The target was a peptidase C39 domain-containing protein from Ruminococcus gnavus.

Target sequence: MFQKKVHYVSQLGSMDCGIACLTMILNYYGCKSDIVDIGAEIQIGRDGMTLAQMKKIAEKHGFKFAAYQYNHEEKNLIEYLPAILCNDSHYVVVDKTKKKGKYILFDPANGRRVVDFLELRNGYKDISCVRYSK

Starting minibinder sequence: SRLAEYERIFSDFLRSLGGPVPDSKAEGEAIFVDIYVRKGLTRAEAEEIFAVQAKRNPAWFGN

All structures and outcomes described here were predicted by computation, and none was checked by experiment.

## Variant 1: positions 18 and 63

Substituting G to Q at position 18 and N to Q at position 63 of the binder was predicted to weaken binding greatly relative to the starting design, the first baseline. Both were loop residues: G18 had only grazed target Y68, whereas N63 had packed against and hydrogen-bonded to target D47. The variant could not be placed reliably on the target, leaving its contacts unknown, and was discarded.

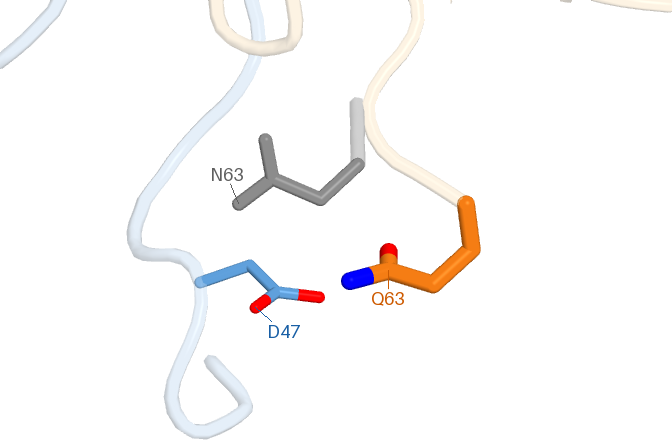
N to Q at position 63 near target D47, overlaid on the baseline pose, with the old side chain in gray, the new one in orange and target residues in blue. Dashes in these pictures mark polar contacts in a single prediction; the text goes by what most predictions agree on, which may be fewer bonds.

## Variant 2: positions 19 and 56

G to R at position 19, with R to K at position 56, was expected to give a much weaker binder. The backbone of loop residue G19 had hydrogen-bonded to that of target strand residue A67, and the backbone of R56, in the third helix, to target K125. No dependable binding mode emerged. Arginine may have been unable to adopt the backbone shape that glycine allowed, although neither substitution was isolated.

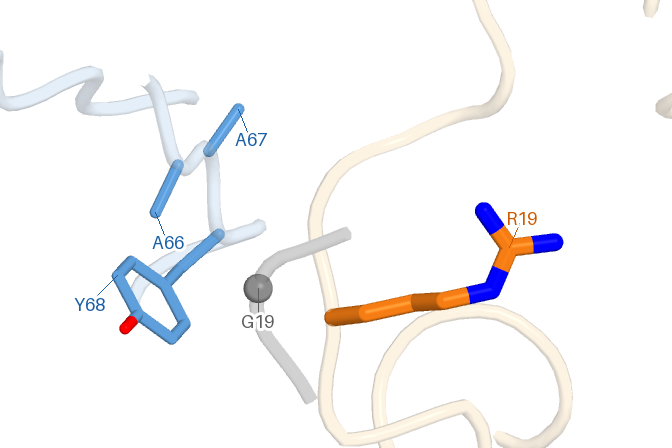
G to R at position 19, overlaid on the baseline pose, with target A66, A67 and Y68.

## Variant 3: positions 59 and 60

The modelled interaction became far weaker with A to V at position 59 and W to F at position 60. Both loop residues had packed against target L51. A59 had also paired with its backbone and touched target Y91, while W60 had contacted target A67 and hydrogen-bonded to target D126. The variant's placement was uncertain, but phenylalanine is smaller than tryptophan and lacks its ring NH, so it plausibly could not fill both packing and bonding roles.

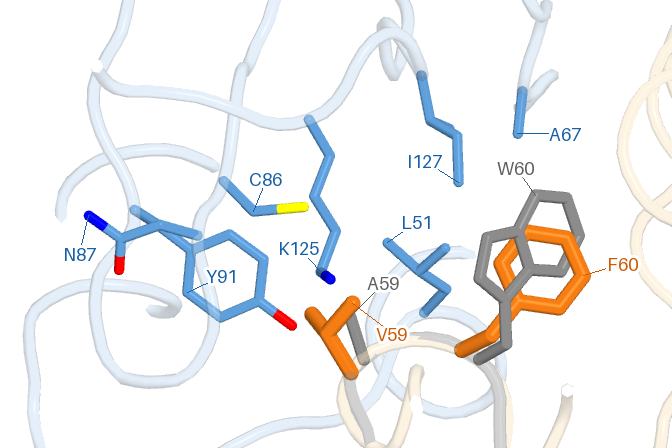
A to V at position 59 and W to F at position 60, with target residues including L51, A67 and Y91.

## Variant 4: positions 11 and 56

S to A at position 11 and R to E at position 56 were together predicted to be highly damaging. Alanine lacks the hydroxyl with which S11, in the first helix, had hydrogen-bonded to target Q69, and glutamate reversed the charge at position 56. Either could have contributed, but no trustworthy complex was obtained. The starting design remained the baseline.

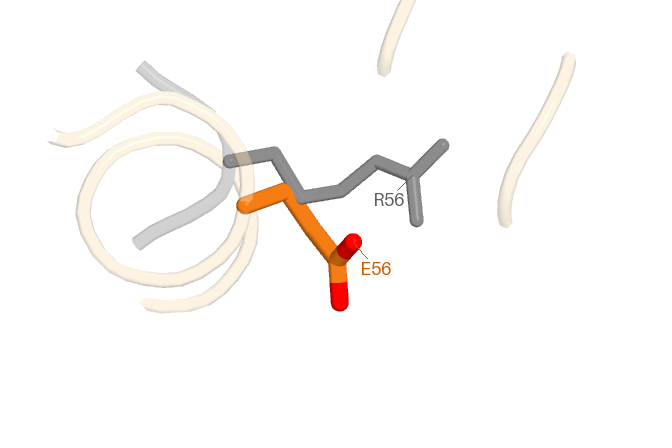
R to E at position 56, overlaid on the baseline pose, with no target residue near enough to show.

## Variant 5: positions 22 and 63

Combining P to A at position 22 with N to Q at position 63 was expected to reduce affinity sharply. P22 had made only marginal contact with target A52, while N63 had engaged target D47. The variant had no well-defined position on the target. Proline restricts backbone motion, so its removal may have loosened the loop, whose neighbouring V21 and D23 both contacted the target.

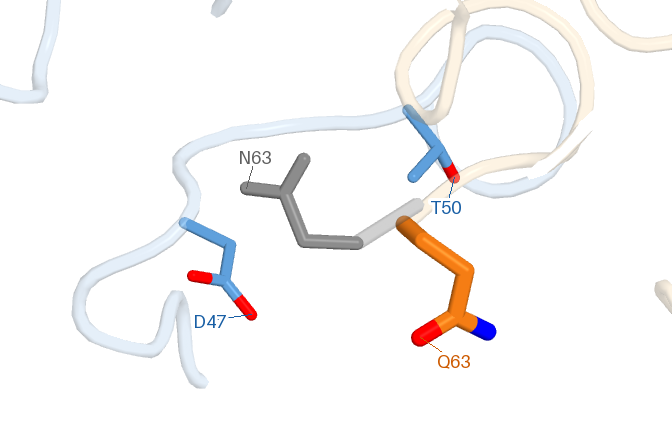
N to Q at position 63, overlaid on the baseline pose, with target D47 and T50.

## Variant 6: positions 59 and 63

A to K at position 59, together with N to Q at position 63, was predicted to strengthen binding, and this variant became the baseline. K59 kept the backbone hydrogen bond with target L51 and the packing on target Y91. It exchanged packing on L51 for packing on target C86, and donated a hydrogen bond to the backbone of target D88. Lysine probably suited this site because its long hydrocarbon stem can pack while its amino group reaches a polar partner.

Q63 formed hydrogen bonds through its backbone, including to the backbones of target R46 and D47, and binder P58 gained packing on D47. Glutamine at position 63, also present in variants 1 and 5, was thus not predicted to be damaging in every setting, although its own contribution remained unresolved.

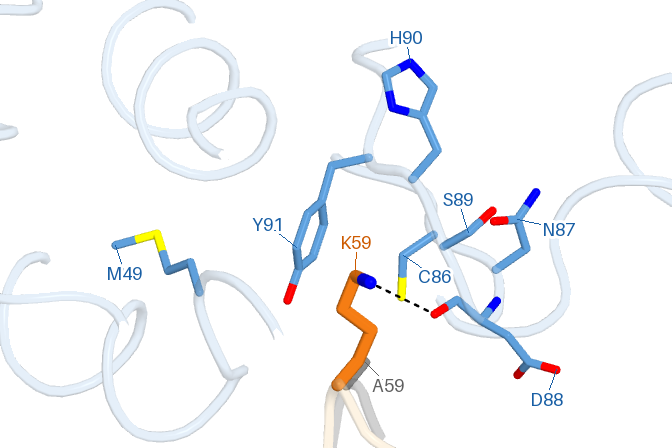
A to K at position 59, with target residues including C86, D88 and Y91.

## Variant 7: positions 20 and 57

With P to R at position 20 and N to A at position 57, the design was expected to be a stronger binder, and it replaced the baseline. Neither loop residue had held a persistent target contact in variant 6. Afterwards, R20 only brushed target A67, and A57 still had no lasting contact. Nearby, however, binder P58 regained packing on target D88, and binder K59 packed on target L51. The benefit may therefore have come indirectly, from better seating of the loops.

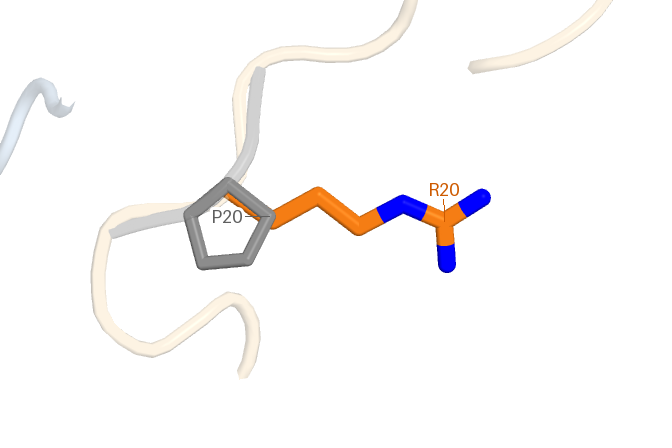
P to R at position 20, with no target residue close enough to draw.

## Variant 8: positions 5 and 57

E to A at position 5 and A to N at position 57 were predicted to weaken binding substantially. Neither position, in the first helix and a loop respectively, held a stable target contact before or after. Yet binder K59 stopped packing on target L51, and binder Q63 lost its backbone pairing with target D47, suggesting an indirect disturbance of the C-terminal loop. The baseline was unchanged.

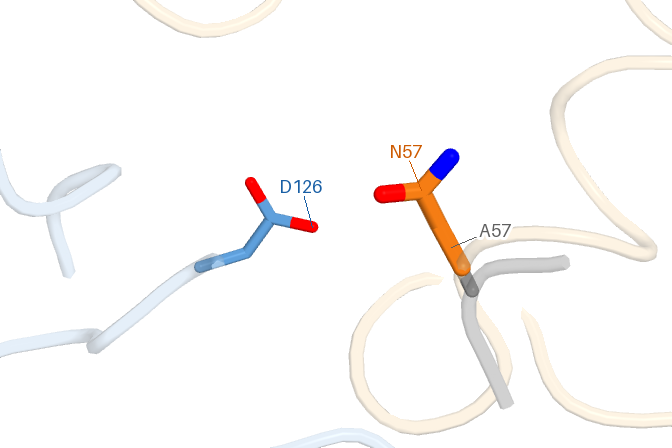
A to N at position 57, shown with target D126.

## Variant 9: positions 18 and 57

G to Q at position 18, paired with A to N at position 57, was predicted to be tolerated, with essentially no change from the baseline, which was retained. Q18 grazed target Y68 as glycine had, and N57 made slight contact with target K125. Binder K59 again lost its packing on target L51, so neither that loss nor N57 alone seemed sufficient to explain variant 8.

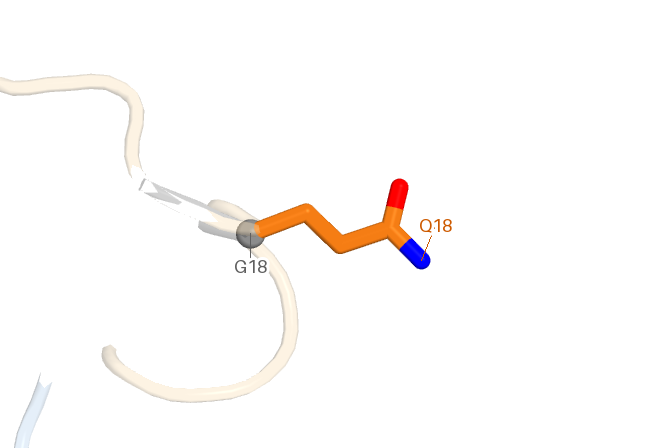
G to Q at position 18, with no target residue within drawing range.

## Variant 10: positions 5 and 16

The modelled interaction grew weaker after E to A at position 5 and S to G at position 16. Both lay in the first helix without sustained target contacts, and the one change, a new hydrogen bond from the backbone of binder S11 to target Q69, did not explain the result. Glycine tends to destabilize helices, which may have mattered. Both variants with alanine at position 5 also fared worse, suggesting a possible indirect role for the glutamate.

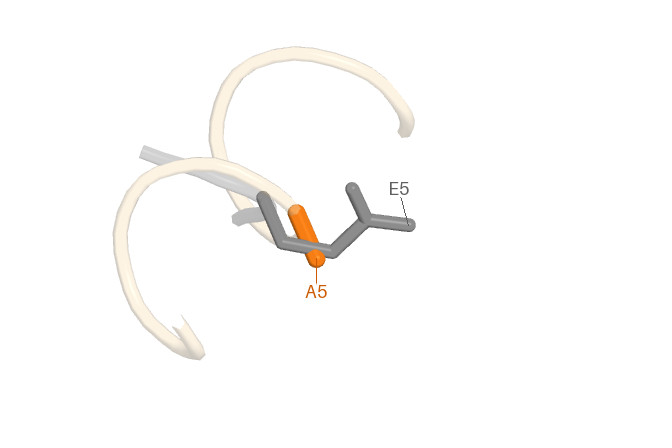
E to A at position 5, with no target residue near enough to show.

## Variant 11: positions 31 and 42

I to S at position 31 and T to S at position 42 were expected to reduce affinity. Neither the second-helix position 31 nor the loop position 42 engaged the target steadily in either design, but binder Q63 lost its backbone pairing with target D47. Replacing a large hydrophobic residue with serine may have loosened the fold that supported the binding loops. The variant was not kept.

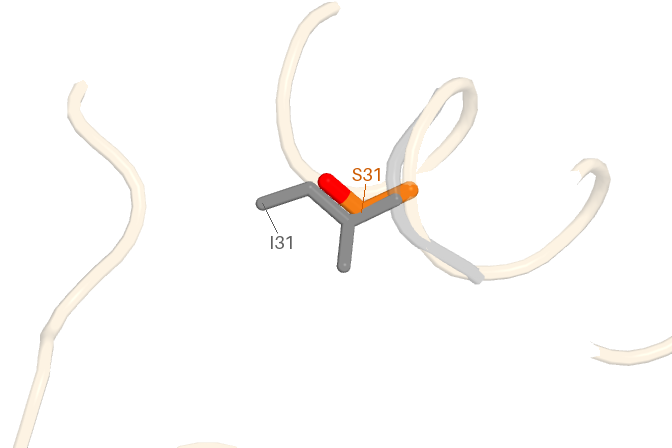
I to S at position 31, with no target residue close enough to draw.

## Variant 12: positions 23 and 62

Substituting D to S at position 23 and G to D at position 62 gave what was expected to be a weaker binder. The salt bridge from D23 to target helix residue K55 became a hydrogen bond from serine, giving up charge complementarity. G62 had lightly touched target D47 and T50, whereas D62 brushed only T50. Binder P58 lost its packing on D47, and binder Q63 its hydrogen bonds to that residue, possibly because the new aspartate repelled D47 or reshaped the loop.

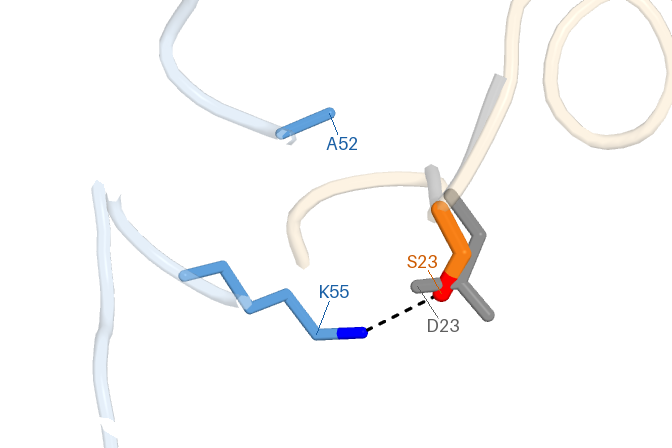
D to S at position 23, with target A52 and K55.

## Variant 13: positions 58 and 62

P to K at position 58, with G to D at position 62, was predicted to be severely damaging. P58 had packed against target D47 and D88, but K58 scarcely reached D88 despite its complementary charge. D62 formed a hydrogen bond to target T50, and binder W60 gained packing on target Y68. However, binder K59 lost packing on target L51 and C86, and binder Q63 its backbone pairing with D47. The loop shape permitted by proline and glycine appeared to matter more than the added contacts.

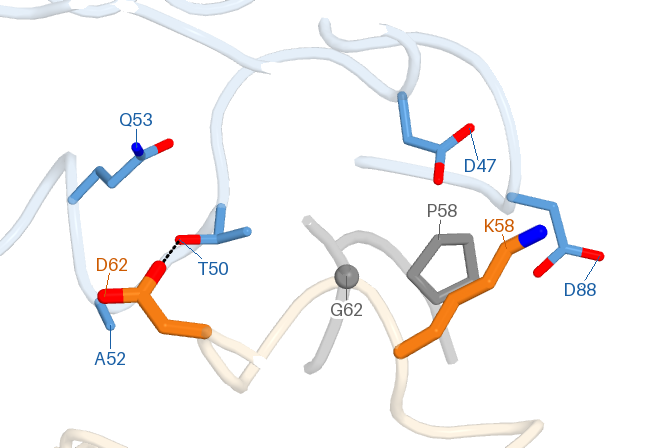
P to K at position 58 and G to D at position 62, with target residues including D47, T50 and D88.

## Variant 14: positions 58 and 59

A large loss of affinity was expected from P to Y at position 58 and K to Y at position 59. The original residues had together packed against target D47, D88, L51, C86 and Y91, and the variant found no convincing binding mode. Adjacent aromatic rings may have been too bulky, and they also removed the proline's rigidity and the lysine's charge.

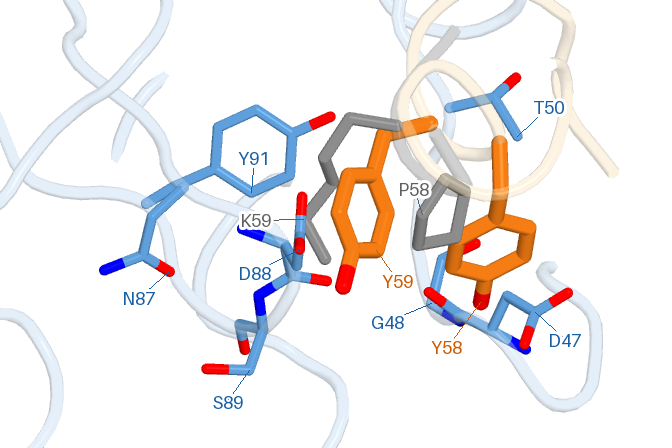
P to Y at position 58 and K to Y at position 59, overlaid on the baseline pose, with target residues including D47, D88 and Y91.

## Variant 15: positions 20 and 22

R to K at position 20 and P to F at position 22 were predicted to weaken binding markedly. The new residues, like the old, only skimmed target A67 and A52, respectively. Binder P58 lost its packing on target D88, but the contacts explained little of so large an effect. As in variant 5, removing P22 may have altered the loop.

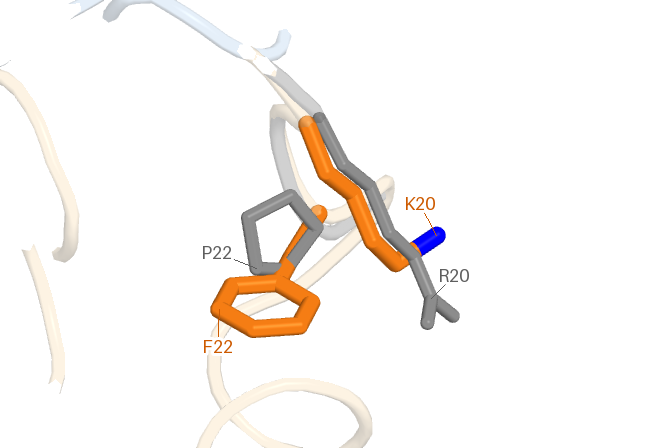
R to K at position 20 and P to F at position 22, with no target residue within drawing range.

## Variant 16: positions 59 and 62

The modelled interaction weakened drastically with K to E at position 59 and G to E at position 62. K59 had rested against target L51, C86 and Y91, and G62 had lain beside target D47 and T50. The variant's orientation was unresolved, but placing glutamates near target D47, D88 and D126 probably introduced charge repulsion.

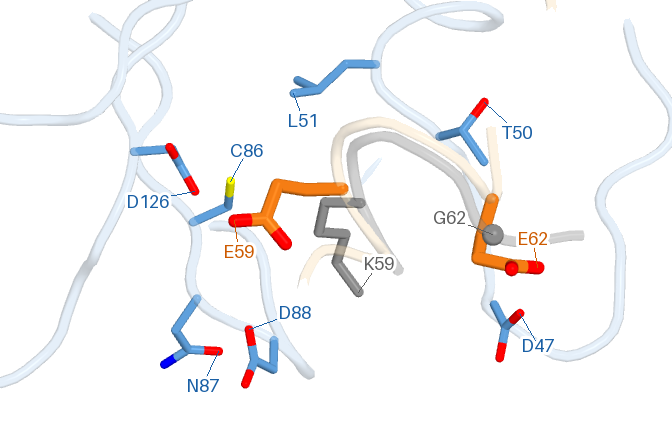
K to E at position 59 and G to E at position 62, overlaid on the baseline pose, with target residues including D47, D88 and D126.

## Variant 17: positions 59 and 60

K to H at position 59 and W to H at position 60 were expected to produce a far weaker binder, and the baseline stood. K59 and W60 had both packed on target L51, with W60 also contacting target A67 and hydrogen-bonding to target D126. No reliable complex was modelled. Histidine can form hydrogen bonds, but probably offered too little of lysine's reach or tryptophan's nonpolar surface.

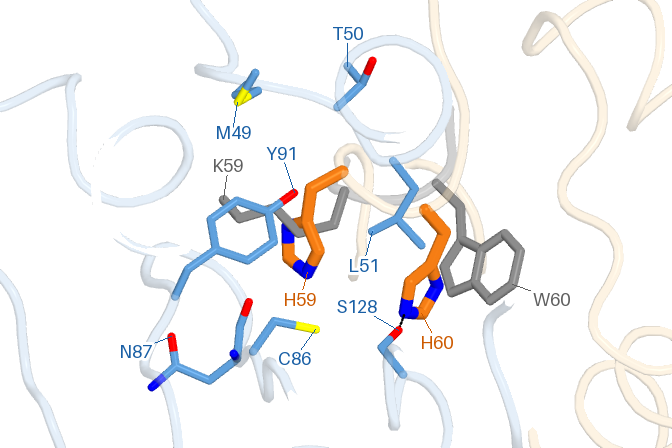
K to H at position 59 and W to H at position 60, with target residues including L51, C86 and Y91.

## Final design and preferences of the target

Variant 7 was the best design overall, carrying P to R at position 20, N to A at position 57, A to K at position 59 and N to Q at position 63. It had a confidently modelled interface and was expected to be a much stronger binder than the starting design.

Final sequence: SRLAEYERIFSDFLRSLGGRVPDSKAEGEAIFVDIYVRKGLTRAEAEEIFAVQAKRAPKWFGQ

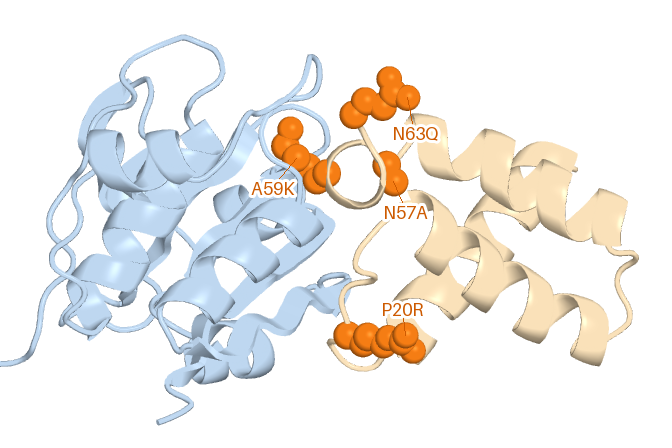
The final complex, with the target in pale blue, the binder in pale orange and side chains that differ from the start as orange spheres.

Because substitutions came in pairs, preferences at single positions were inferred. The predictions favored nonpolar packing around target L51 and A67. Binder V21, which was never varied, covered both, along with target A52, K55 and F65. Position 60 appeared to need tryptophan, a large ring that could also hydrogen-bond to target D126, and position 59 suited a long, flexible, positive side chain lying against target L51, C86 and Y91.

Around this centre, the favored design placed an acidic residue at position 23 opposite target K55, and hydrogen-bonding side chains at positions 11 and 15 facing target Q69. Binder G19 and Q63 paired with the target backbone, at A67 and at R46 and D47 respectively. The predictions also favored keeping prolines at positions 22 and 58 and glycines at positions 19 and 62, probably to preserve loop shape.

They argued against acidic residues at positions 59 and 62, valine or ring-bearing side chains at position 59, and smaller rings at position 60. Changes away from the interface that might loosen the binder's helices were also disfavored.